# Fitting a helical minibinder to an alanine-rich hydrolase surface

The surface covered by the binder was mostly helical and rich in alanine, with a few larger hydrophobic side chains among the small ones and polar groups around the margins. It belonged to the target, an alpha/beta hydrolase family protein from Actinocorallia. Every structure and binding outcome described here was computed rather than measured.

Target sequence: MTPGTLVLLGAPLPGGLADELRTQGLHVVVPQPTDDPATGARYIAGSSLAIAAAAPEAPLVLVGHGCAGPLLPSLAGAQKAAHRLVGGYVFLDADLPAHGGDWPDAPCAFLATSPDDVRLKAARARAWETAHTAPENLSETLSKLIAQL

Starting binder, 75 residues: GLEAELEREMERLRSRISEGNKEVFERLERDVYPSFDPIVDYLKRRGKSEAEARDEINDAFIAALRDFGRRLISQ

Predicted complex (target, then binder):
Amino acid sequence: MTPGTLVLLGAPLPGGLADELRTQGLHVVVPQPTDDPATGARYIAGSSLAIAAAAPEAPLVLVGHGCAGPLLPSLAGAQKAAHRLVGGYVFLDADLPAHGGDWPDAPCAFLATSPDDVRLKAARARAWETAHTAPENLSETLSKLIAQL
Amino acid sequence: GLEAELEREMERLRSRISEGNKEVFERLERDVYPSFDPIVDYLKRRGKSEAEARDEINDAFIAALRDFGRRLISQ
Repeated sequence: MTPGTLVLLGAPLPGGLADELRTQGLHVVVPQPTDDPATGARYIAGSSLAIAAAAPEAPLVLVGHGCAGPLLPSLAGAQKAAHRLVGGYVFLDADLPAHGGDWPDAPCAFLATSPDDVRLKAARARAWETAHTAPENLSETLSKLIAQL
Repeated sequence: GLEAELEREMERLRSRISEGNKEVFERLERDVYPSFDPIVDYLKRRGKSEAEARDEINDAFIAALRDFGRRLISQ
């Protein structure tokens, strides 16, 4: 798919990722709420306001890095309640959320920067698209995965 | 309660933002309450009651609005 906007979530994000994706022609929003993902509800609330302020074009693709991964279903719910379509999810070196019920509601992918990431097996078991890449190829691999959603 | 405090924070920010930031504020204002149910569901899965979850999300949005208010006003 071709997203309207990529939303990159996590603290920290891999250095240079947002700028590299923008150089490839993608529209990228990086919410930077005061709280970090460990705060849960505060991070979701702060990120939701940051996304609203950016006025992104839908459909959104949410990219969760690290411990932001488990928050993506709830953040997506907030975006859909705000009338923004969420068209896909990428979990980048991220913990996977519990799934079932109403989520996942769009295609998901898992991207690791190590072929030995044990979560690759868990993602494949869920029939998600999976890939691994060296850090220097991260933006290119991520954009290819998003195109395949 | 905390719902009234959230409303007061929204009103306080509306009265203080610059003309150039009114459209941004309106987008924020539009998103707050519709976001409640998805975040309440998140907190309930973590063992909170409905009442506890609603208090926590009101607190979370009050804090988030204060942070955004500082940024919008300081521009």

In the starting model, the binder's second and third helices lay against this surface. Binder Leu28, Phe61, Ala64, Leu65 and Phe68 gathered around target Leu49, while binder Pro38, Ile39 and Tyr42 covered a patch that included target Ile44, Ser74 and Ala78. Each trial modified the best design so far, called the baseline, and was judged against it.

## 1. V24T/L28F/I39L/F68W

It seemed that V24T/L28F/I39L/F68W left predicted affinity much lower. Binder Leu28 had spanned target Leu49, Ala52 and Ala53, whereas phenylalanine reached only Leu49. Binder Thr24 stayed on target Ala53, Leu39 exchanged target Ala41 for Ser74, and Trp68 exchanged target Ala50 for Ala53. The larger rings may have fitted poorly around target Leu49, but no substitution could be blamed individually.

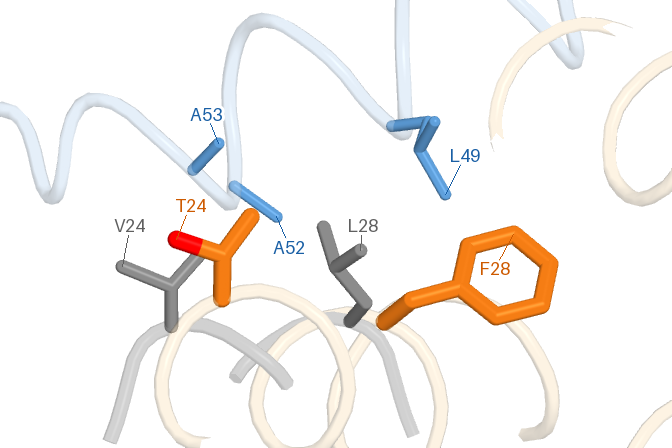
L28F and V24T are shown near target Leu49, Ala52 and Ala53, with old side chains gray, new ones orange and target residues blue. Each close-up shows one of several predicted models, with close polar atoms joined by dashes; some don't hold up in repeat predictions, and the text doesn't count them.

## 2. L65M

The L65M variant was set against the baseline, and its predicted binding was far inferior. Methionine at this third-helix position still met target Leu49, and new contacts formed elsewhere. However, binder Val24 left target Ala53, and binder Arg27 lost its hydrogen bonds to the target backbone. Replacing a branched side chain with a longer, flexible one may have shifted the neighbouring helix.

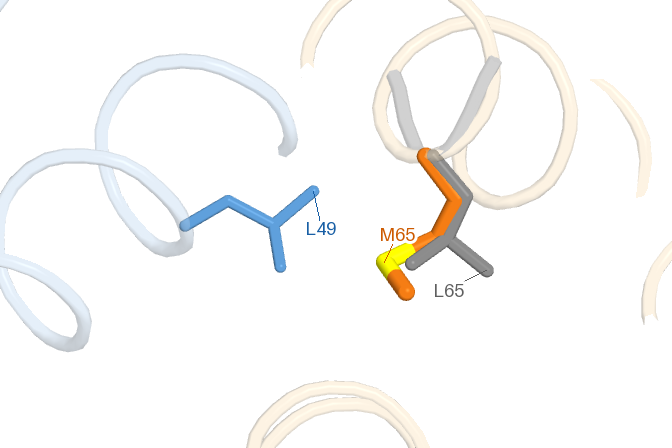
L65M is shown beside target Leu49.

## 3. P38F

The model said that P38F greatly weakened the interface. Pro38, in the binder's second helix, had rested on target Gly77 and Ala78; phenylalanine kept Gly77 but reached Ala81 in place of Ala78. Glycine and alanine allow helices to approach closely, so a compact residue probably suited this spot better than a projecting aromatic ring.

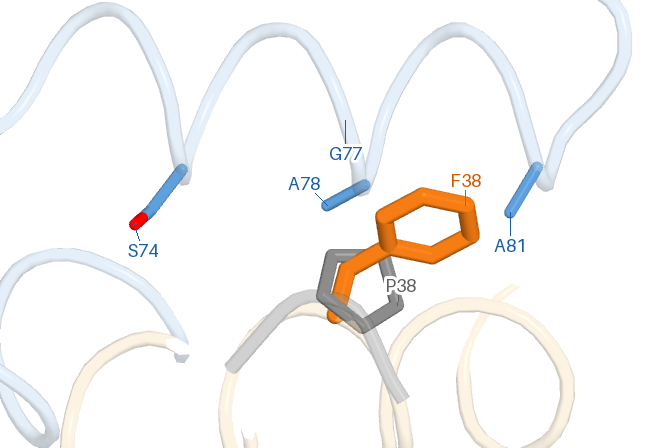
P38F is shown with target Ser74, Gly77, Ala78 and Ala81.

## 4. L43A

L43A appeared to leave predicted affinity about where it was, and it was not retained. Shortening this second-helix side chain removed its contact with target Ala41, and binder Arg45 lost its hydrogen bond to target Ser74. Meanwhile, target Ala78 gained a backbone hydrogen bond with binder Ser35 and a contact with binder Ile39. The gains may have balanced the losses.

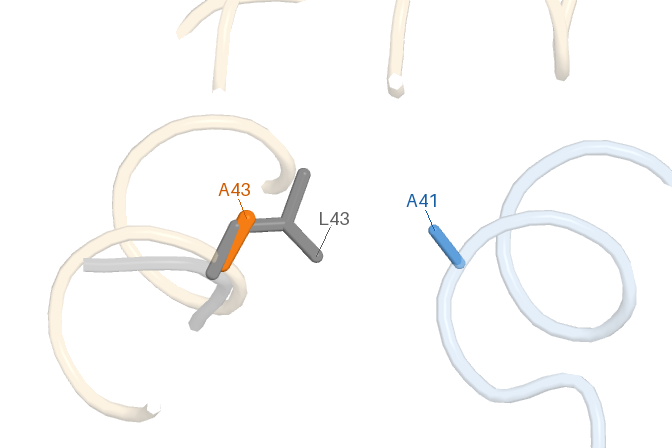
L43A is shown beside target Ala41.

## 5. A64Y

Compared with the baseline, A64Y gave far poorer computed binding. Binder Ala64 had touched target Leu49, and tyrosine extended that reach to target Gly46 and Ala50. Among other changes, binder Asp67 lost its hydrogen bond to target Thr34, and binder Tyr42 left target Gly40. The ring may have wedged the surfaces out of alignment, showing why a wider reach need not help.

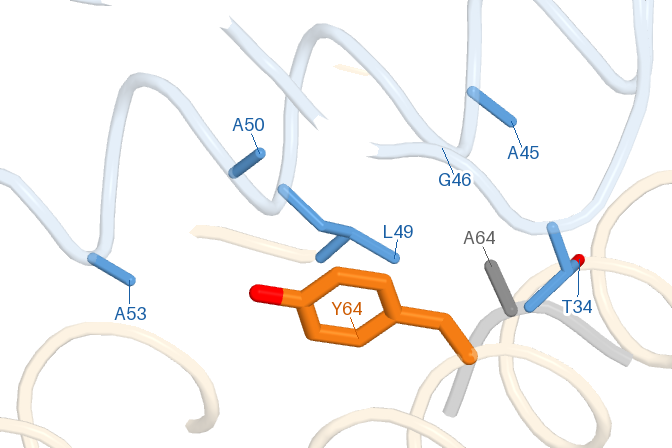
A64Y is shown with target residues including Thr34, Gly46, Leu49 and Ala50.

## 6. R27Y

According to the model, R27Y weakened the interface severely. Arg27, on the binder's second helix, had hydrogen-bonded to the backbone of target Ala52 and Ala53 and lain against Ala55. The variant could not be placed reliably, so its contacts were unknown. Arginine offers flexible hydrogen-bond donors to exposed backbone carbonyls, a role that the rigid tyrosine probably could not fill.

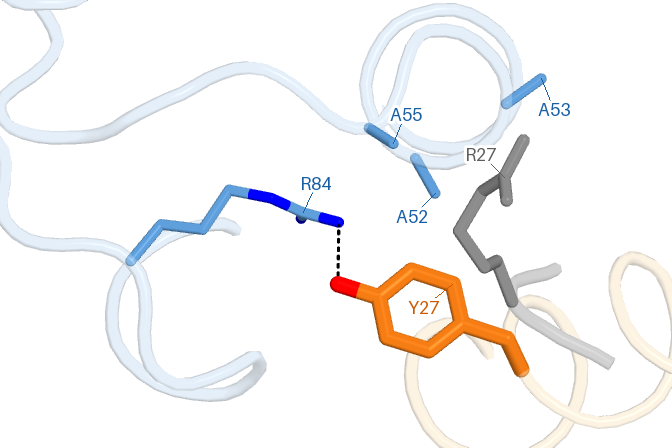
R27Y is shown with target Ala52, Ala53, Ala55 and Arg84.

## 7. F61L

F61L left the expected affinity much lower. From the binder's third helix, Phe61 had bridged target Ala45 and Leu49, but leucine touched only Ala45. A new contact between binder Ile39 and target Ala45 did not compensate. Hydrophobic character alone was apparently insufficient here without the reach of the ring.

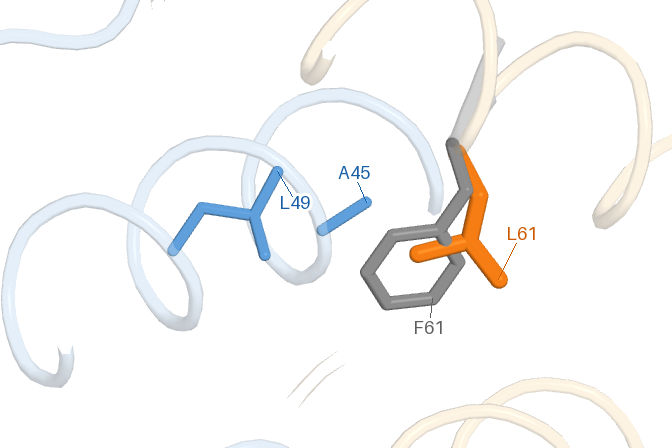
F61L is shown beside target Ala45 and Leu49.

## 8. L28Y/V32A/I39R/F61Y

When L28Y/V32A/I39R/F61Y was set against the baseline, its predicted binding was far worse. No dependable arrangement of the complex emerged. Binder Leu28 and Phe61 had flanked target Leu49, which binder Val32 grazed, and binder Ile39 had covered target Ala41 and Ile44. Burying hydroxyls and a charge against such nonpolar partners was plausibly costly, although the individual effects could not be separated.

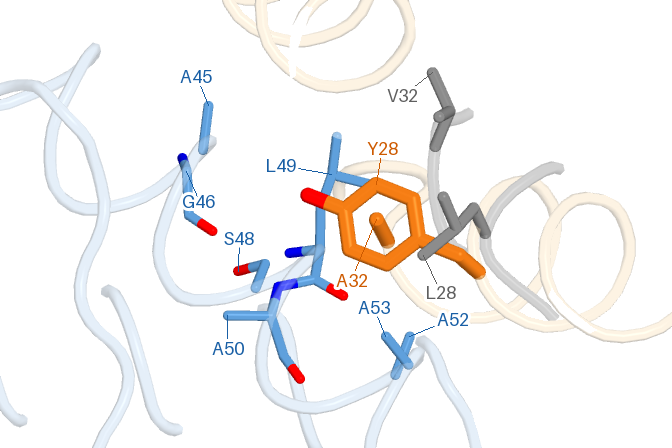
L28Y and V32A are shown near target Leu49, Ala52 and Ala53, with the variant laid onto the earlier design's pose.

## 9. R71E

The model indicated that R71E left the interface about as strong as before, and the baseline stood. Neither arginine nor glutamate at this position, late in the binder's third helix, made a persistent contact with the target. That probably explained why reversing the charge mattered so little in this design.

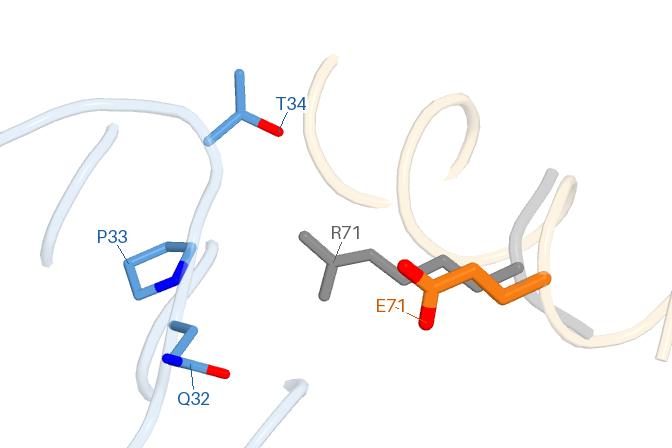
R71E is shown with target Gln32, Pro33 and Thr34.

## 10. P38L/L43K/F61H/A64L

It appeared that P38L/L43K/F61H/A64L lowered predicted affinity sharply. The binder's placement was uncertain, so only the old contacts offered clues. The set enlarged binder Pro38 and Ala64, which had sat close to the target helices, and put more polar residues where binder Leu43 and Phe61 had met nonpolar groups. Crowding, lost hydrophobic packing or both could have contributed.

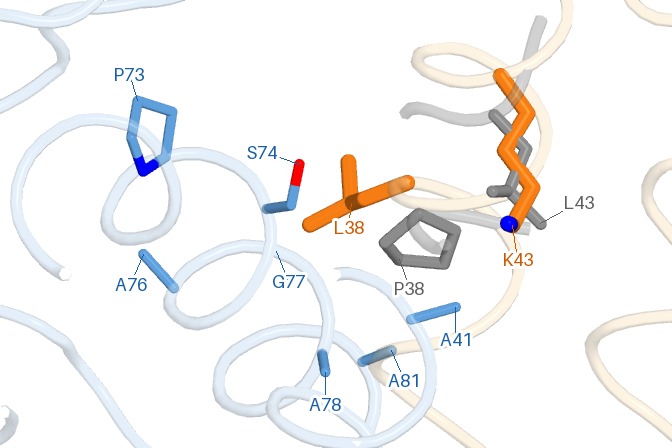
P38L and L43K are shown near target Ala41, Gly77 and Ala78, with the variant superimposed on the earlier design's pose.

## 11. D31A/S35W/A64V/F68Q

The D31A/S35W/A64V/F68Q variant fell far below the baseline in computed binding. Its bound geometry was unresolved. D31A removed the carboxylate that had formed a salt bridge with target Arg84, and S35W introduced a large ring where serine had just brushed target Ala78. The other substitutions altered neighbours of target Leu49, leaving several possible causes.

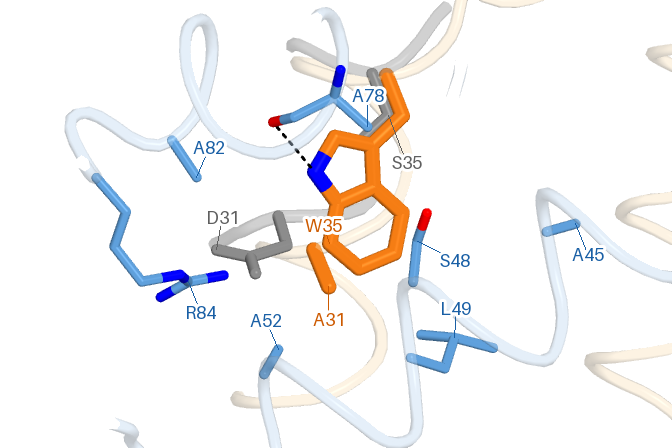
S35W and D31A are shown with target residues including Ala52, Ala78, Ala82 and Arg84.

## 12. F61V

In the model, F61V weakened the interface greatly. Valine only skimmed target Ala45 and did not reach Leu49. Binder Ile39 and Ala64 picked up contacts with target Ala45, while binder Leu28 lost target Ala52. Together with F61L, this suggested that smaller aliphatic residues could not fill the space occupied by phenylalanine.

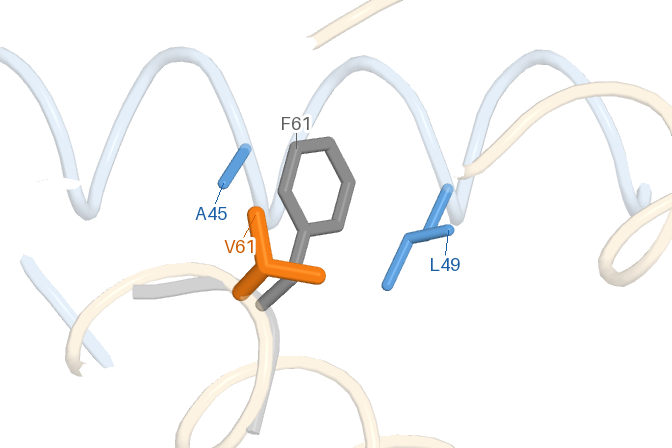
F61V is shown beside target Ala45 and Leu49.

## 13. P34E/L43R/A60V/A63V

P34E/L43R/A60V/A63V seemed to leave predicted affinity far lower. Binder Glu34 met target Ala82, where proline had met Ala81. Binder Arg43 and Val60 kept the contacts with target Ala41 and Arg42, respectively, and binder Val63 made no lasting contact. Binder Asp31 gained a hydrogen bond to target Ser48, but binder Leu65 left target Leu49. That loosening of the hydrophobic cluster may have mattered, though it could not be traced to one substitution.

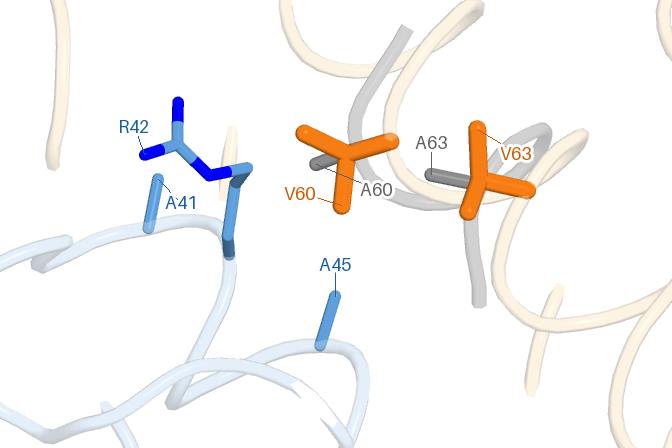
A60V and A63V are shown with target Ala41, Arg42 and Ala45.

## 14. F68V

The F68V variant was set against the baseline, and its predicted binding was superior, so it became the new baseline. Phe68, on the binder's third helix, had lain against target Leu49 and Ala50. Valine only grazed Leu49, and binder Asp31 also lost its contact with target Ala52. These losses did not explain the improvement. One possibility was that the bulky ring had hindered the seating of the rest of the helix.

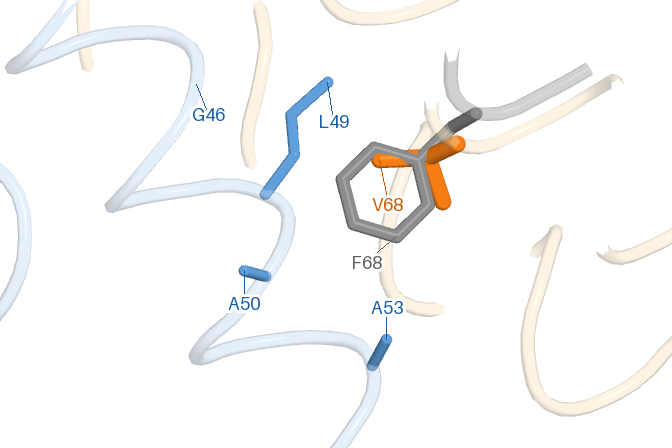
F68V is shown with target Gly46, Leu49, Ala50 and Ala53.

## 15. V32A/P34Q/Y42P/D59E

The model said that V32A/P34Q/Y42P/D59E made the interface much weaker than that of the F68V baseline. Binder Tyr42 had covered target Gly40, Ile44, Leu71 and Ser74, whereas proline scarcely reached Ser74. Lacking a backbone amide hydrogen, proline may also have distorted the second helix. Binder Glu59 lacked the salt bridge that Asp59 had made with target Arg42, and binder Ala32 and Gln34 made only glancing contacts. Y42P was a plausible cause, but it was never tested alone.

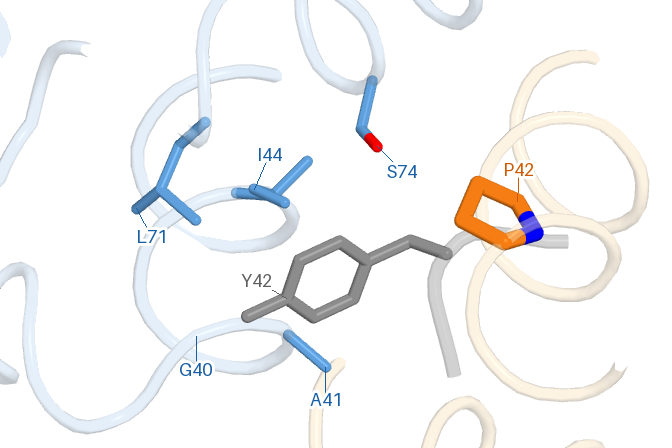
Y42P is shown with target Gly40, Ala41, Ile44, Leu71 and Ser74.

## 16. L28I/E50D/A60T/R70A

It seemed that L28I/E50D/A60T/R70A left predicted affinity higher, and the whole set joined F68V in the baseline. Binder Ile28 kept target Leu49 and Ala53 but gave up Ala52, which binder Asp31 touched again. Binder Thr60 reached target Ala41 as well as Arg42, while binder positions 50 and 70 had no stable target contact before or after.

Binder Tyr42 also gained target Ala41, and binder Asp67 settled against target Thr34, although binder Asp59 lost its salt bridge. Modest changes of shape may have improved the overall fit, but the credit belonged to the set.

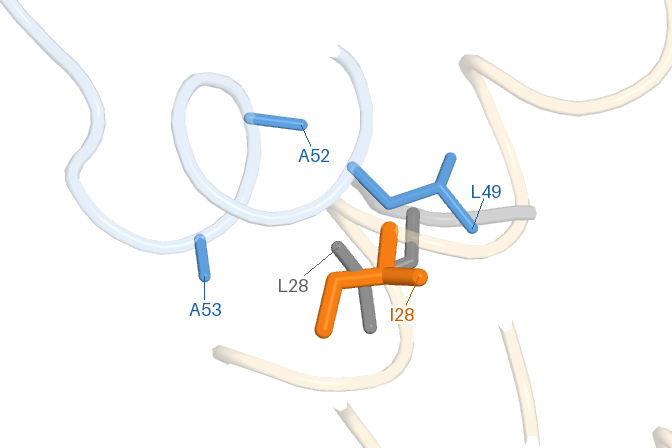
L28I is shown with target Leu49, Ala52 and Ala53.

## 17. R27K/D31Y/F61I/R71M

Against the updated baseline, R27K/D31Y/F61I/R71M showed far inferior predicted binding. The calculation gave no trustworthy placement. In the baseline, binder Arg27 had bonded to the target backbone, binder Asp31 had paired with target Arg84, and binder Arg71 had by then formed hydrogen bonds to the backbone of target Pro31 and Gln32. Replacing these polar anchors along with the ring of binder Phe61 probably disturbed several regions at once.

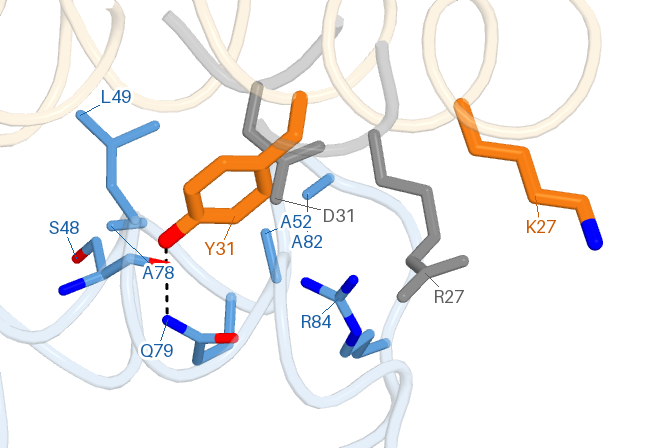
D31Y and R27K are shown with target residues including Ala52, Ala82 and Arg84.

## 18. V24L

According to the model, V24L weakened the interface, and it was not kept. Leucine at this second-helix position still touched target Ala53. However, binder Arg27 lost its hydrogen bond to the backbone of target Ala52, and binder Val68 lost the contact it had regained with target Leu49. The longer side chain may have propped this end of the binder away from the surface.

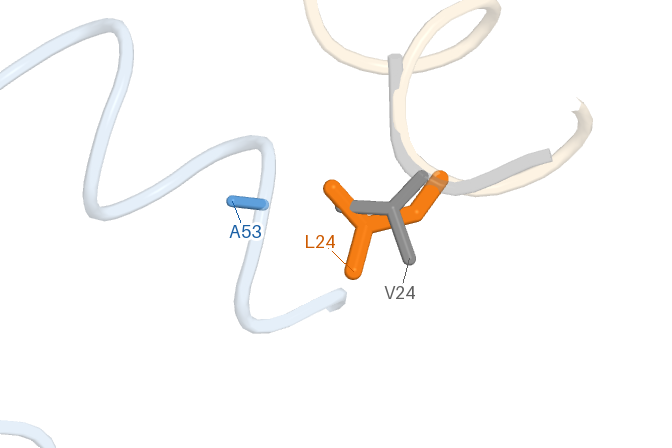
V24L is shown beside target Ala53.

## The resulting design

The best design overall came from trial 16 and carried L28I/E50D/A60T/F68V/R70A. Its predicted binding was far better than that of the starting design, and its interface was modelled with confidence.

Final binder sequence: GLEAELEREMERLRSRISEGNKEVFERIERDVYPSFDPIVDYLKRRGKSDAEARDEINDTFIAALRDVGARLISQ

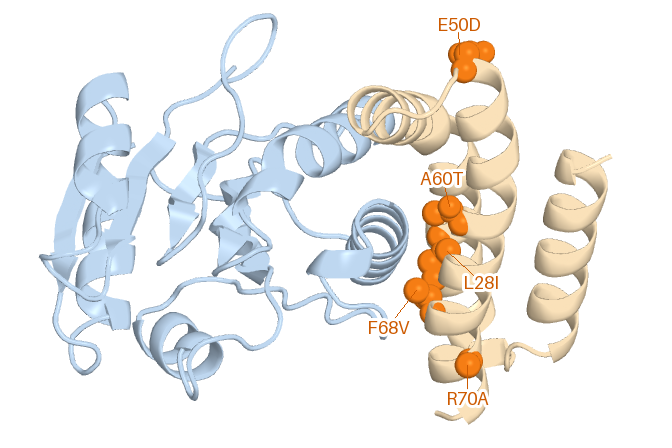
The whole final complex is shown with the target pale blue, the binder pale orange and the side chains that differ from the start as orange spheres.

## What this target wanted from a binder

The predictions favored a closely fitted hydrophobic cluster around target Ala45 and Leu49. On the binder, this meant phenylalanine at 61, alanine at 64 and leucine at 65, with leucine or isoleucine at 28. Valine was preferred to phenylalanine at 68, the only gain traced to a single substitution. Compact residues also suited the target's alanine and glycine patches, as binder Val24 and Pro38 showed. Binder Ile39 and Tyr42 covered the region around target Ile44, and binder Thr60 met target Ala41 and Arg42, though these positions were changed only in combinations.

Around this centre, the favored design held polar anchors. Binder Arg27, bonded to the target backbone, had the clearest support. Binder Asp31 paired with target Arg84 and binder Asp67 bonded to target Thr34, but neither contribution was isolated. Binder positions 43 and 71 tolerated the single substitutions tried in the starting design, although Arg71 later joined the interface.

The predictions disfavored aromatic bulk at binder positions 38 and 64, longer side chains at 24 and 65, smaller ones at 61, and tyrosine in place of Arg27. Combinations that put polar groups into the hydrophobic cluster, or proline at 42, also fared poorly. On this surface, the size and shape of each side chain appeared to matter more than how much of the target it touched.